# Designing a minibinder against a VapC family toxin

The target is a bacterial VapC family toxin from a type II toxin-antitoxin system, possibly a single domain of it.

Target sequence: MLDTHVWFWYLVGSDRLPPGLRDAIDDALGELWLSPISVWELCMLDERGRVRLEPDRRSWVEEALGRLPLEEASLNREVALVSSEVELAQRDPADRFLAATALVFGLTLLTVDERLTNAPGIPTRSS

The site includes the target's helical residues His5, Phe8, Trp9, Val12, Glu63 and Arg67, along with loop residues Ser14, Arg16, Gly49 to Arg52, and Glu54. The binder has 64 residues and meets the site with two helices.

Starting binder: QTREEWFREAFRDFLEKNKGASRAELEEYAGDFYLSVAYAIRKKFGVSLTEAEFEALAEEILNQ

The two are predicted to dock like this:
Amino acid sequence: MLDTHVWFWYLVGSDRLPPGLRDAIDDALGELWLSPISVWELCMLDERGRVRLEPDRRSWVEEALGRLPLEEASLNREVALVSSEVELAQRDPADRFLAATALVFGLTLLTVDERLTNAPGIPTRSS
Amino acid sequence: QTREEWFREAFRDFLEKNKGASRAELEEYAGDFYLSVAYAIRKKFGVSLTEAEFEALAEEILNQ
């Protein structure tokens, strides 16, 4: 399962993505997952001007999903319940939902965020 | 429209949406912004700007 920035960095071809994570994504094509929360996070970054999604958010996301096919890790009731129980150093709602989604779906979360990699019981990969 | 004109429009919008941010906060926020804009310019024009070119154009606008 990709976190929001790992997904974004892969798509735009950024050197911020660790080569080990890029290789992991390339080696796991057809087995990759994305939460709807990551789509929402990217949309909020665009709204705040932190990224610029051209020509618009919908077209950008649709093209992105066409280039890198991803299974949807659905935002369901169990994810919502588990998100209230995860222990994170900060209380970012998006990070809680991503961590909870990885747990509920039995996925490893690809992330470089130390708040997630240091979280007890959350399966993560950072390289 | 040139890549430079397109970038200037995009960067002015970034500054407007982050009105009131400190110089340090703008530098922190700009990382993802530059990546997204570099990608958009590459798609629209076939080739993007360099990091040095982005920084030079951004500094021009910040010093106006």

All structures and binding changes here come from computation, and none is measured. Each mutant is built on the running best, initially the starting design, and compared with it. Edited residues always belong to the binder, and the partners they contact belong to the target.

(1) The first mutant changes Asp13 to Asn in helix 1, and Asp32 to Ser and Tyr39 to Arg in helix 2. Asp13 forms a salt bridge with Arg52, Asp32 contacts His5, Phe8 and Arg16, and Tyr39 rests against Val12, Trp60 and Arg67, hydrogen-bonding to the last. These edits are predicted to make binding far worse. Asn13 and Ser32 only graze the target, while Arg39 sits near the target's Arg67. Two lost salt bridges and charge repulsion probably all contribute.

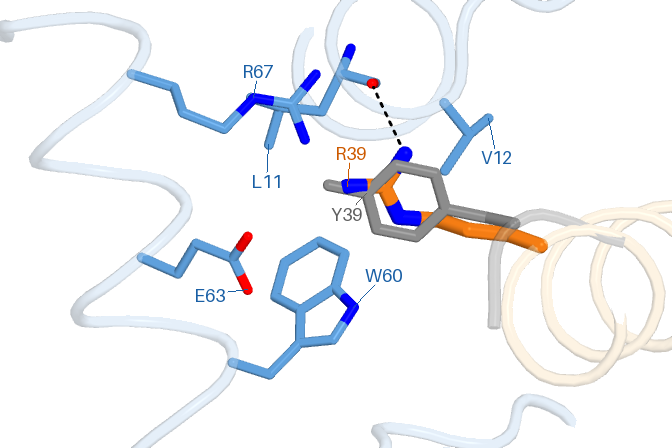
Tyr39 to Arg, with the old side chain gray, the new one orange, and the target's Val12, Trp60, Glu63 and Arg67 blue. Here and below, any dashes link polar atoms that lie close in one sampled model; the text follows the consensus of the predictions, so the two can differ.

(2) Phe33 goes to Lys and Tyr39 to Phe. Phe33 shares a backbone hydrogen bond with Arg50, and Tyr39 bonds to Arg67. The complex is predicted to form far less readily. No reliable placement emerges, so the new contacts are unknown. Losing a ring at 33 or the hydroxyl at 39 could be responsible.

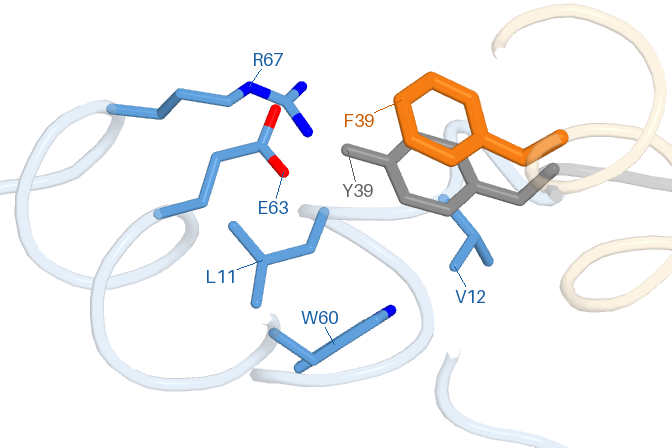
Tyr39 to Phe, laid onto the earlier design's pose, near the target's Val12, Trp60 and Arg67.

(3) Asp13 becomes Glu and Asp32 becomes Leu, replacing the salt-bridge partners of Arg52 and Arg16. The predicted call is about the same, so the running best stays. Glu13 keeps its bridge, while Leu32 lies against His5, Phe8 and Val51. Nonpolar contact may make up for the polar bonds lost at 32.

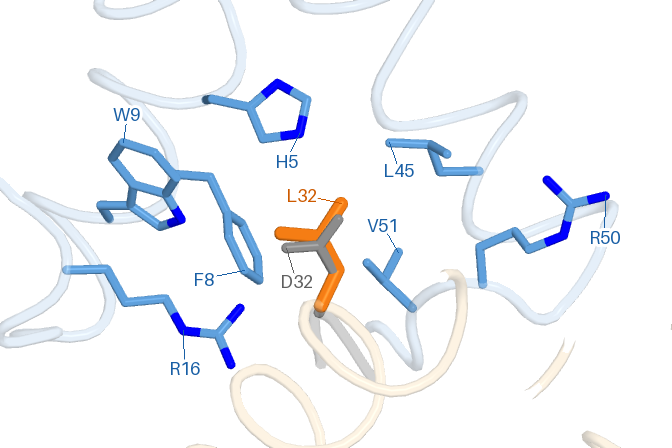
Asp32 to Leu among the target's His5, Phe8, Trp9, Arg16 and Val51.

(4) Leu35 goes to Phe and Ala40 to His, both in helix 2. Leu35 touches Phe8, Ser14 and Arg16, and Ala40 touches Glu54. The binder is expected to lose affinity relative to the running best. His40 still meets Glu54 and the binder's Asp32 gains a bond to Trp9, but Phe35 loses contact with Phe8. The ring may be too bulky to settle there.

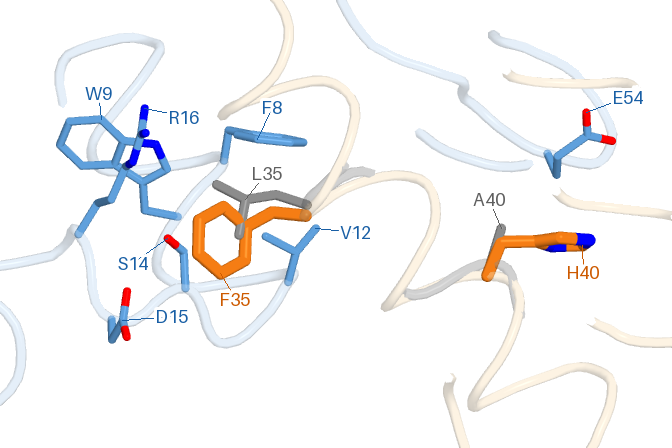
Leu35 to Phe and Ala40 to His, with the target's Phe8, Ser14, Arg16 and Glu54.

(5) This mutant changes Phe33 to Tyr, Ser36 to Asn and Tyr39 to Phe. Phe33 bonds to Arg50 and Tyr39 to Arg67. Between them, Ser36 nestles against Phe8, Val51 and Arg52, bonding to the Arg52 backbone. The edits are predicted to make binding much worse, and the model cannot settle on an arrangement. Asn36 may crowd a tight spot, and the hydroxyl at 39 is again missing.

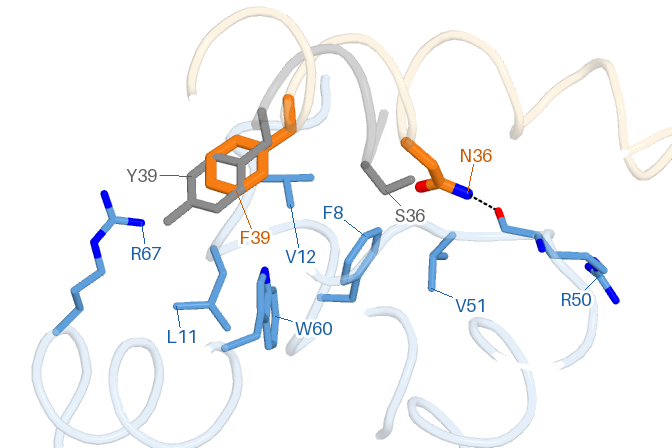
Ser36 to Asn and Tyr39 to Phe, near the target's Phe8, Val12, Val51 and Arg67.

(6) Trp6 in helix 1 and Tyr29 in helix 2 both become Phe. They lean on Glu54 and Arg50, respectively. The complex is predicted to form about as readily, and the running best is unchanged. Both contacts survive, though the binder's Asn18 loses its bond to Arg50. A plain ring seems sufficient at either position.

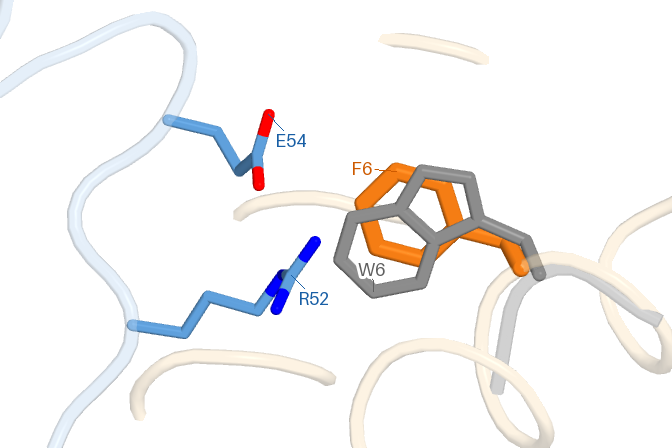
Trp6 to Phe beside the target's Arg52 and Glu54.

(7) Asp13, paired with Arg52, goes to Asn, and Leu35, against Phe8, Ser14 and Arg16, goes to Phe. The computed call is worse. Asn13 only brushes Arg52 and Phe35 retains just Ser14, although the binder's Asp32 again bonds to Trp9. Both the missing charge and a poorly fitting ring are plausible costs.

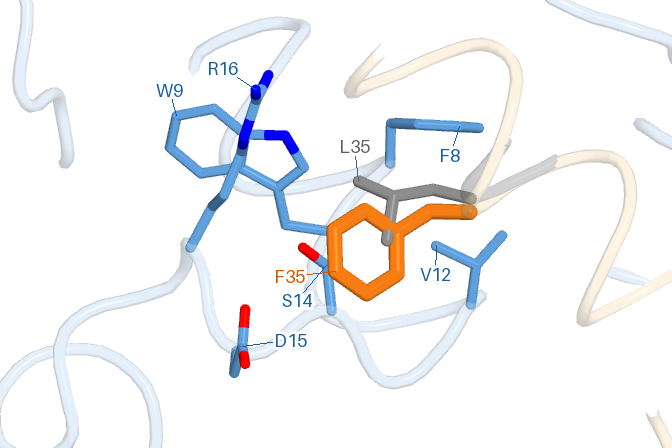
Leu35 to Phe near the target's Phe8, Ser14 and Arg16.

(8) Trp6 goes to Tyr, Asp32 to Asn and Phe33 to Tyr. Trp6 touches Glu54, Asp32 contacts His5, Phe8 and Arg16, and Phe33 bonds to the Arg50 backbone. The binder is expected to gain affinity, and all three edits enter the running best. Tyr6 adds a hydrogen bond to Glu54, and Asn32 bonds to Trp9 and Arg16. Tyr33 keeps the backbone bond, lies along Gly49 to Arg52, and bonds to Arg52. The binder's Asn18 and Arg42 also reach the backbone at Gly49 and Val12, respectively. This wider polar network probably helps, but no single edit can be credited.

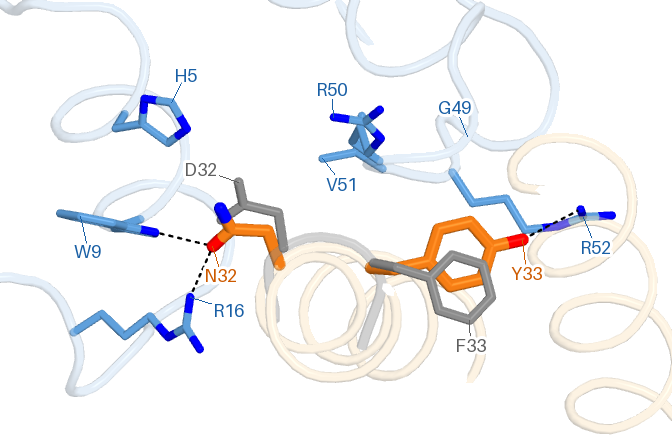
Asp32 to Asn and Phe33 to Tyr, with the target's Trp9, Arg16 and Gly49 to Arg52.

(9) Asp13 becomes Glu, Phe14 becomes Leu and Ala40 becomes Pro. Asp13 pairs with Arg52, Phe14 grazes Gly49 from helix 1, and Ala40 touches Glu54. The edits are predicted to make binding far worse, leaving no dependable pose. Glu13 was tolerated in mutant 3, so suspicion falls on proline disrupting helix 2, or on Leu14 altering the binder's own packing.

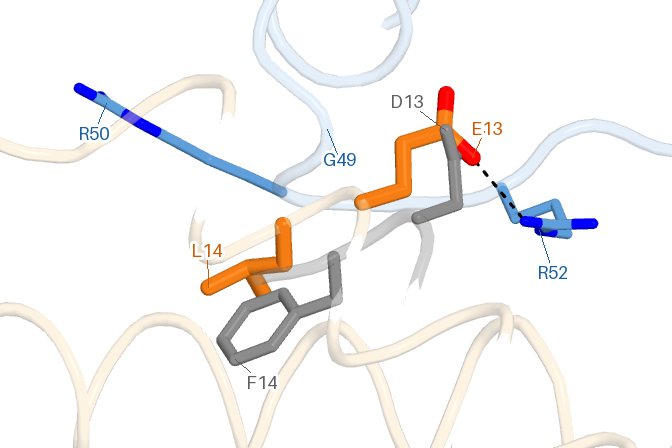
Asp13 to Glu and Phe14 to Leu near the target's Gly49, Arg50 and Arg52.

(10) Leu35 goes to Ala and Ala40 to Asn. The old residues touch Phe8, Ser14 and Arg16 from position 35, and Glu54 from 40. The complex is predicted to form more readily, and both edits join the running best. Ala35 touches only Phe8, while Asn40 keeps Glu54 and bonds to the Arg52 backbone. Elsewhere in the binder, Tyr6 gains a bond to Arg52 and Asn32 one to His5, while Tyr39 loses Trp60. Less bulk and an added backbone bond may together seat the helix better.

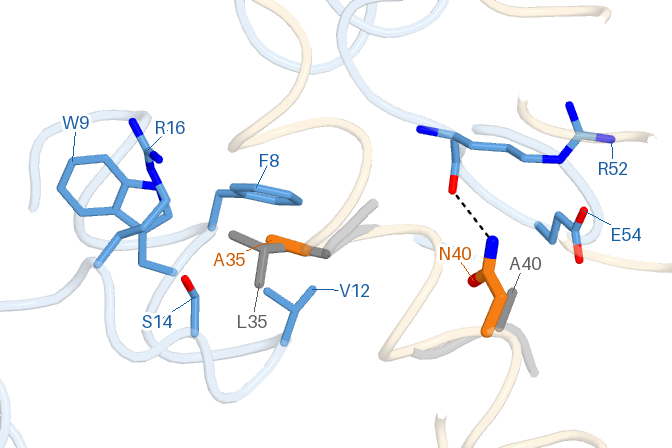
Leu35 to Ala and Ala40 to Asn, with the target's Phe8, Ser14, Arg16, Arg52 and Glu54.

(11) In helix 2, Gly31 goes to Gln, Asn32 to Gly and Arg42 to Ser. Gly31 grazes Arg16, Asn32 bonds to His5, Trp9 and Arg16, and Arg42 bonds to the Val12 backbone. The predicted call is worse. Gln31 now rests on Arg16, but Gly32 makes only faint contact, Ser42 holds nothing steadily, and the binder's Ala35 leaves Phe8. The short replacements probably give up more than Gln31 adds.

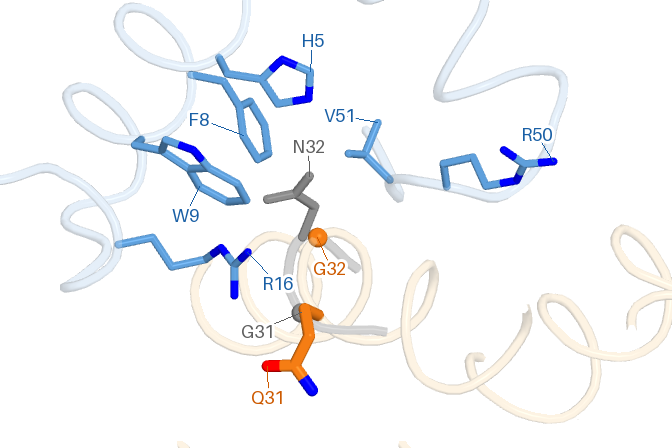
Asn32 to Gly and Gly31 to Gln near the target's His5, Phe8, Trp9 and Arg16.

(12) Lys17 in helix 1 becomes Pro, Tyr29 becomes Val and Asn32 returns to Asp. Lys17 touches Gly49, Tyr29 touches Arg50, and Asn32 bonds to His5, Trp9 and Arg16. The binder is expected to lose affinity. Asp32 keeps those partners and Val29 still meets Arg50, but Pro17 only brushes Arg48, and the binder's Asn18 loses its bonds to Gly49 and Arg50. Proline may distort this part of helix 1.

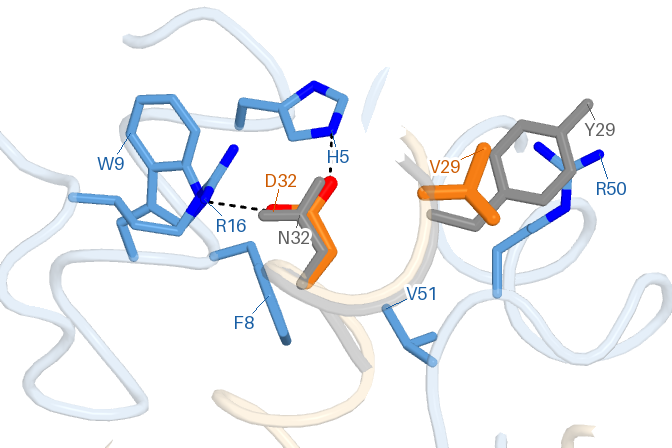
Asn32 to Asp and Tyr29 to Val, with the target's His5, Trp9, Arg16 and Arg50.

(13) Phe14 goes to His, Tyr29 to Ala and Tyr39 to Ser. Phe14 grazes Gly49, Tyr29 touches Arg50, and Tyr39 contacts Val12 and Arg67. The edits are predicted to make binding far worse. His14 bonds to the Gly49 backbone and Ala29 still touches Arg50, but Ser39 keeps only Val12. The binder's Tyr6 and Tyr33 lose their bonds to Arg52, and its Lys43 sits near the like-charged Arg67. Removing two large rings probably loosens the interface.

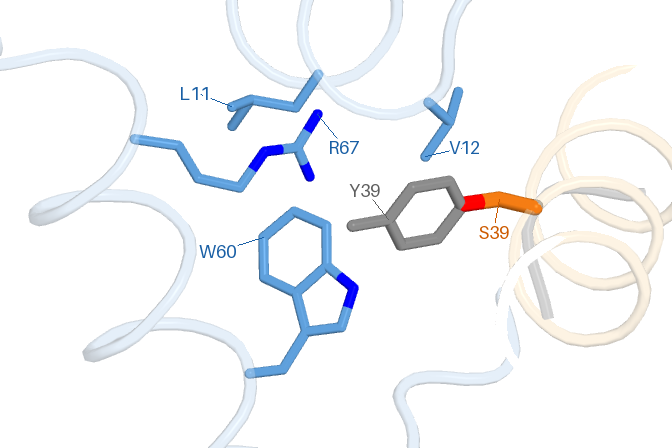
Tyr39 to Ser near the target's Val12, Trp60 and Arg67.

(14) Lys17, against Gly49, becomes Arg, and Asn32, bonded to His5, Trp9 and Arg16, becomes Glu. The complex is predicted to form less readily. Arg17 adds a bond to the Glu47 backbone. Glu32 keeps His5 but trades Trp9 and Arg16 for a salt bridge with Arg50, which loses its bond to the binder's Asn18. The longer acid may pull the network out of place.

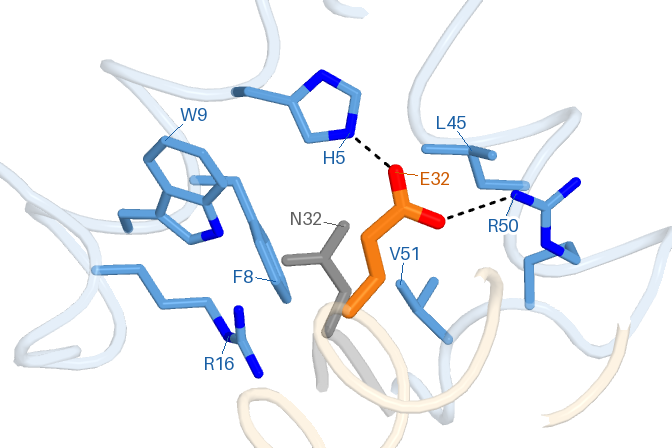
Asn32 to Glu among the target's His5, Trp9, Arg16 and Arg50.

(15) Asp13 goes to Glu, Ala35 to Met and Ser36 to Arg. Asp13 pairs with Arg52, Ala35 touches Phe8, and Ser36 fits against Phe8, Val51 and Arg52. The computed call is far worse, with no trustworthy placement of the binder. Two long side chains probably overcrowd the surface around Phe8, and Arg36 would bring positive charge near the target's arginines.

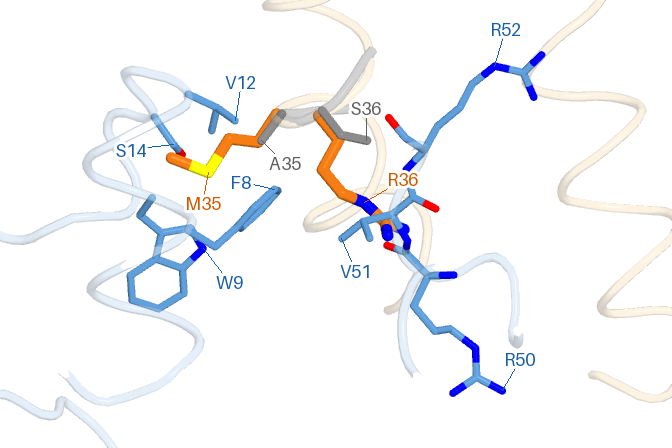
Ser36 to Arg and Ala35 to Met, laid onto the earlier design's pose, near the target's Phe8, Val51 and Arg52.

(16) Tyr29, against Arg50, becomes Ala, and Ala35, against Phe8, becomes Tyr. The binder is expected to suffer a large loss in affinity. Ala29 still meets Arg50, but Tyr35 leaves Phe8 for Ser14 and Asp15, bonding to the latter, and the binder's Arg42 loses the Val12 backbone. A ring at 35 again seems to fit poorly, though shrinking 29 may also cost.

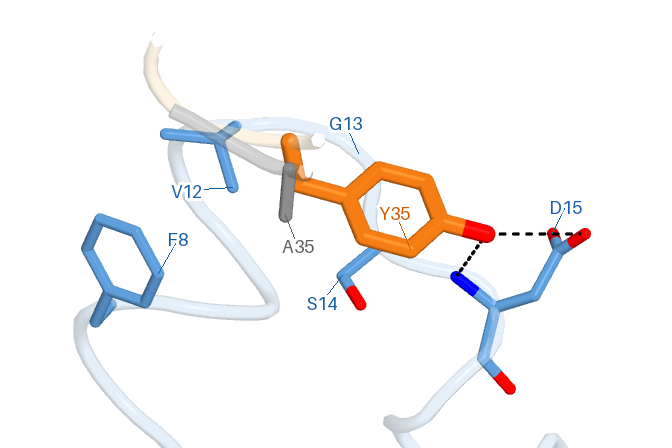
Ala35 to Tyr near the target's Phe8, Val12, Ser14 and Asp15.

The overall best is mutant 10, carrying Trp6 to Tyr, Asp32 to Asn, Phe33 to Tyr, Leu35 to Ala and Ala40 to Asn. It is predicted to bind far better than the start, and its interface is modelled with confidence.

Final binder: QTREEYFREAFRDFLEKNKGASRAELEEYAGNYYASVAYNIRKKFGVSLTEAEFEALAEEILNQ

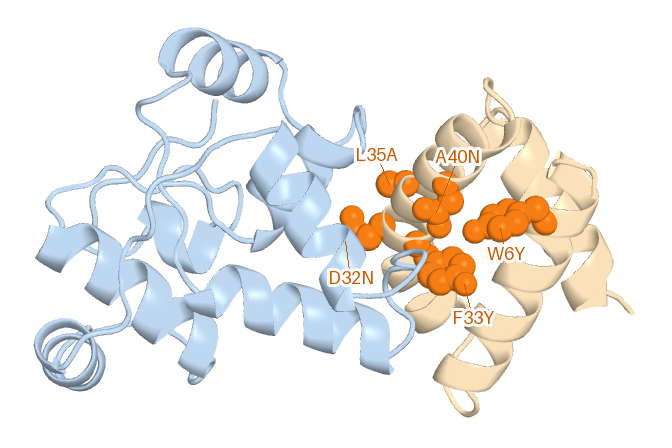
The final complex, with the target pale blue, the binder pale orange, and side chains that differ from the start as orange spheres.

The predictions favor a binder that surrounds the target's loop from Gly49 to Glu54 with hydrogen-bonding partners: Tyr at binder positions 6 and 33, Asn at 18 and 40, and an acid at 13 for Arg52. A ring at 29 suits the target's Arg50. Near the target's Phe8, they favor small residues, Ala at 35 and Ser at 36, with Asn at 32 reaching His5, Trp9 and Arg16. Further along helix 2, Tyr39 meets Val12 and Arg67, Arg42 holds the Val12 backbone, and Lys43 pairs with Glu63.

The predictions disfavor replacing Tyr39, enlarging 35 or 36, shrinking 29 to Ala or 32 to Gly or Ser, neutralizing 13, and putting proline in either helix. Because every mutant combines edits, these preferences are inferences from recurring patterns and modelled contacts.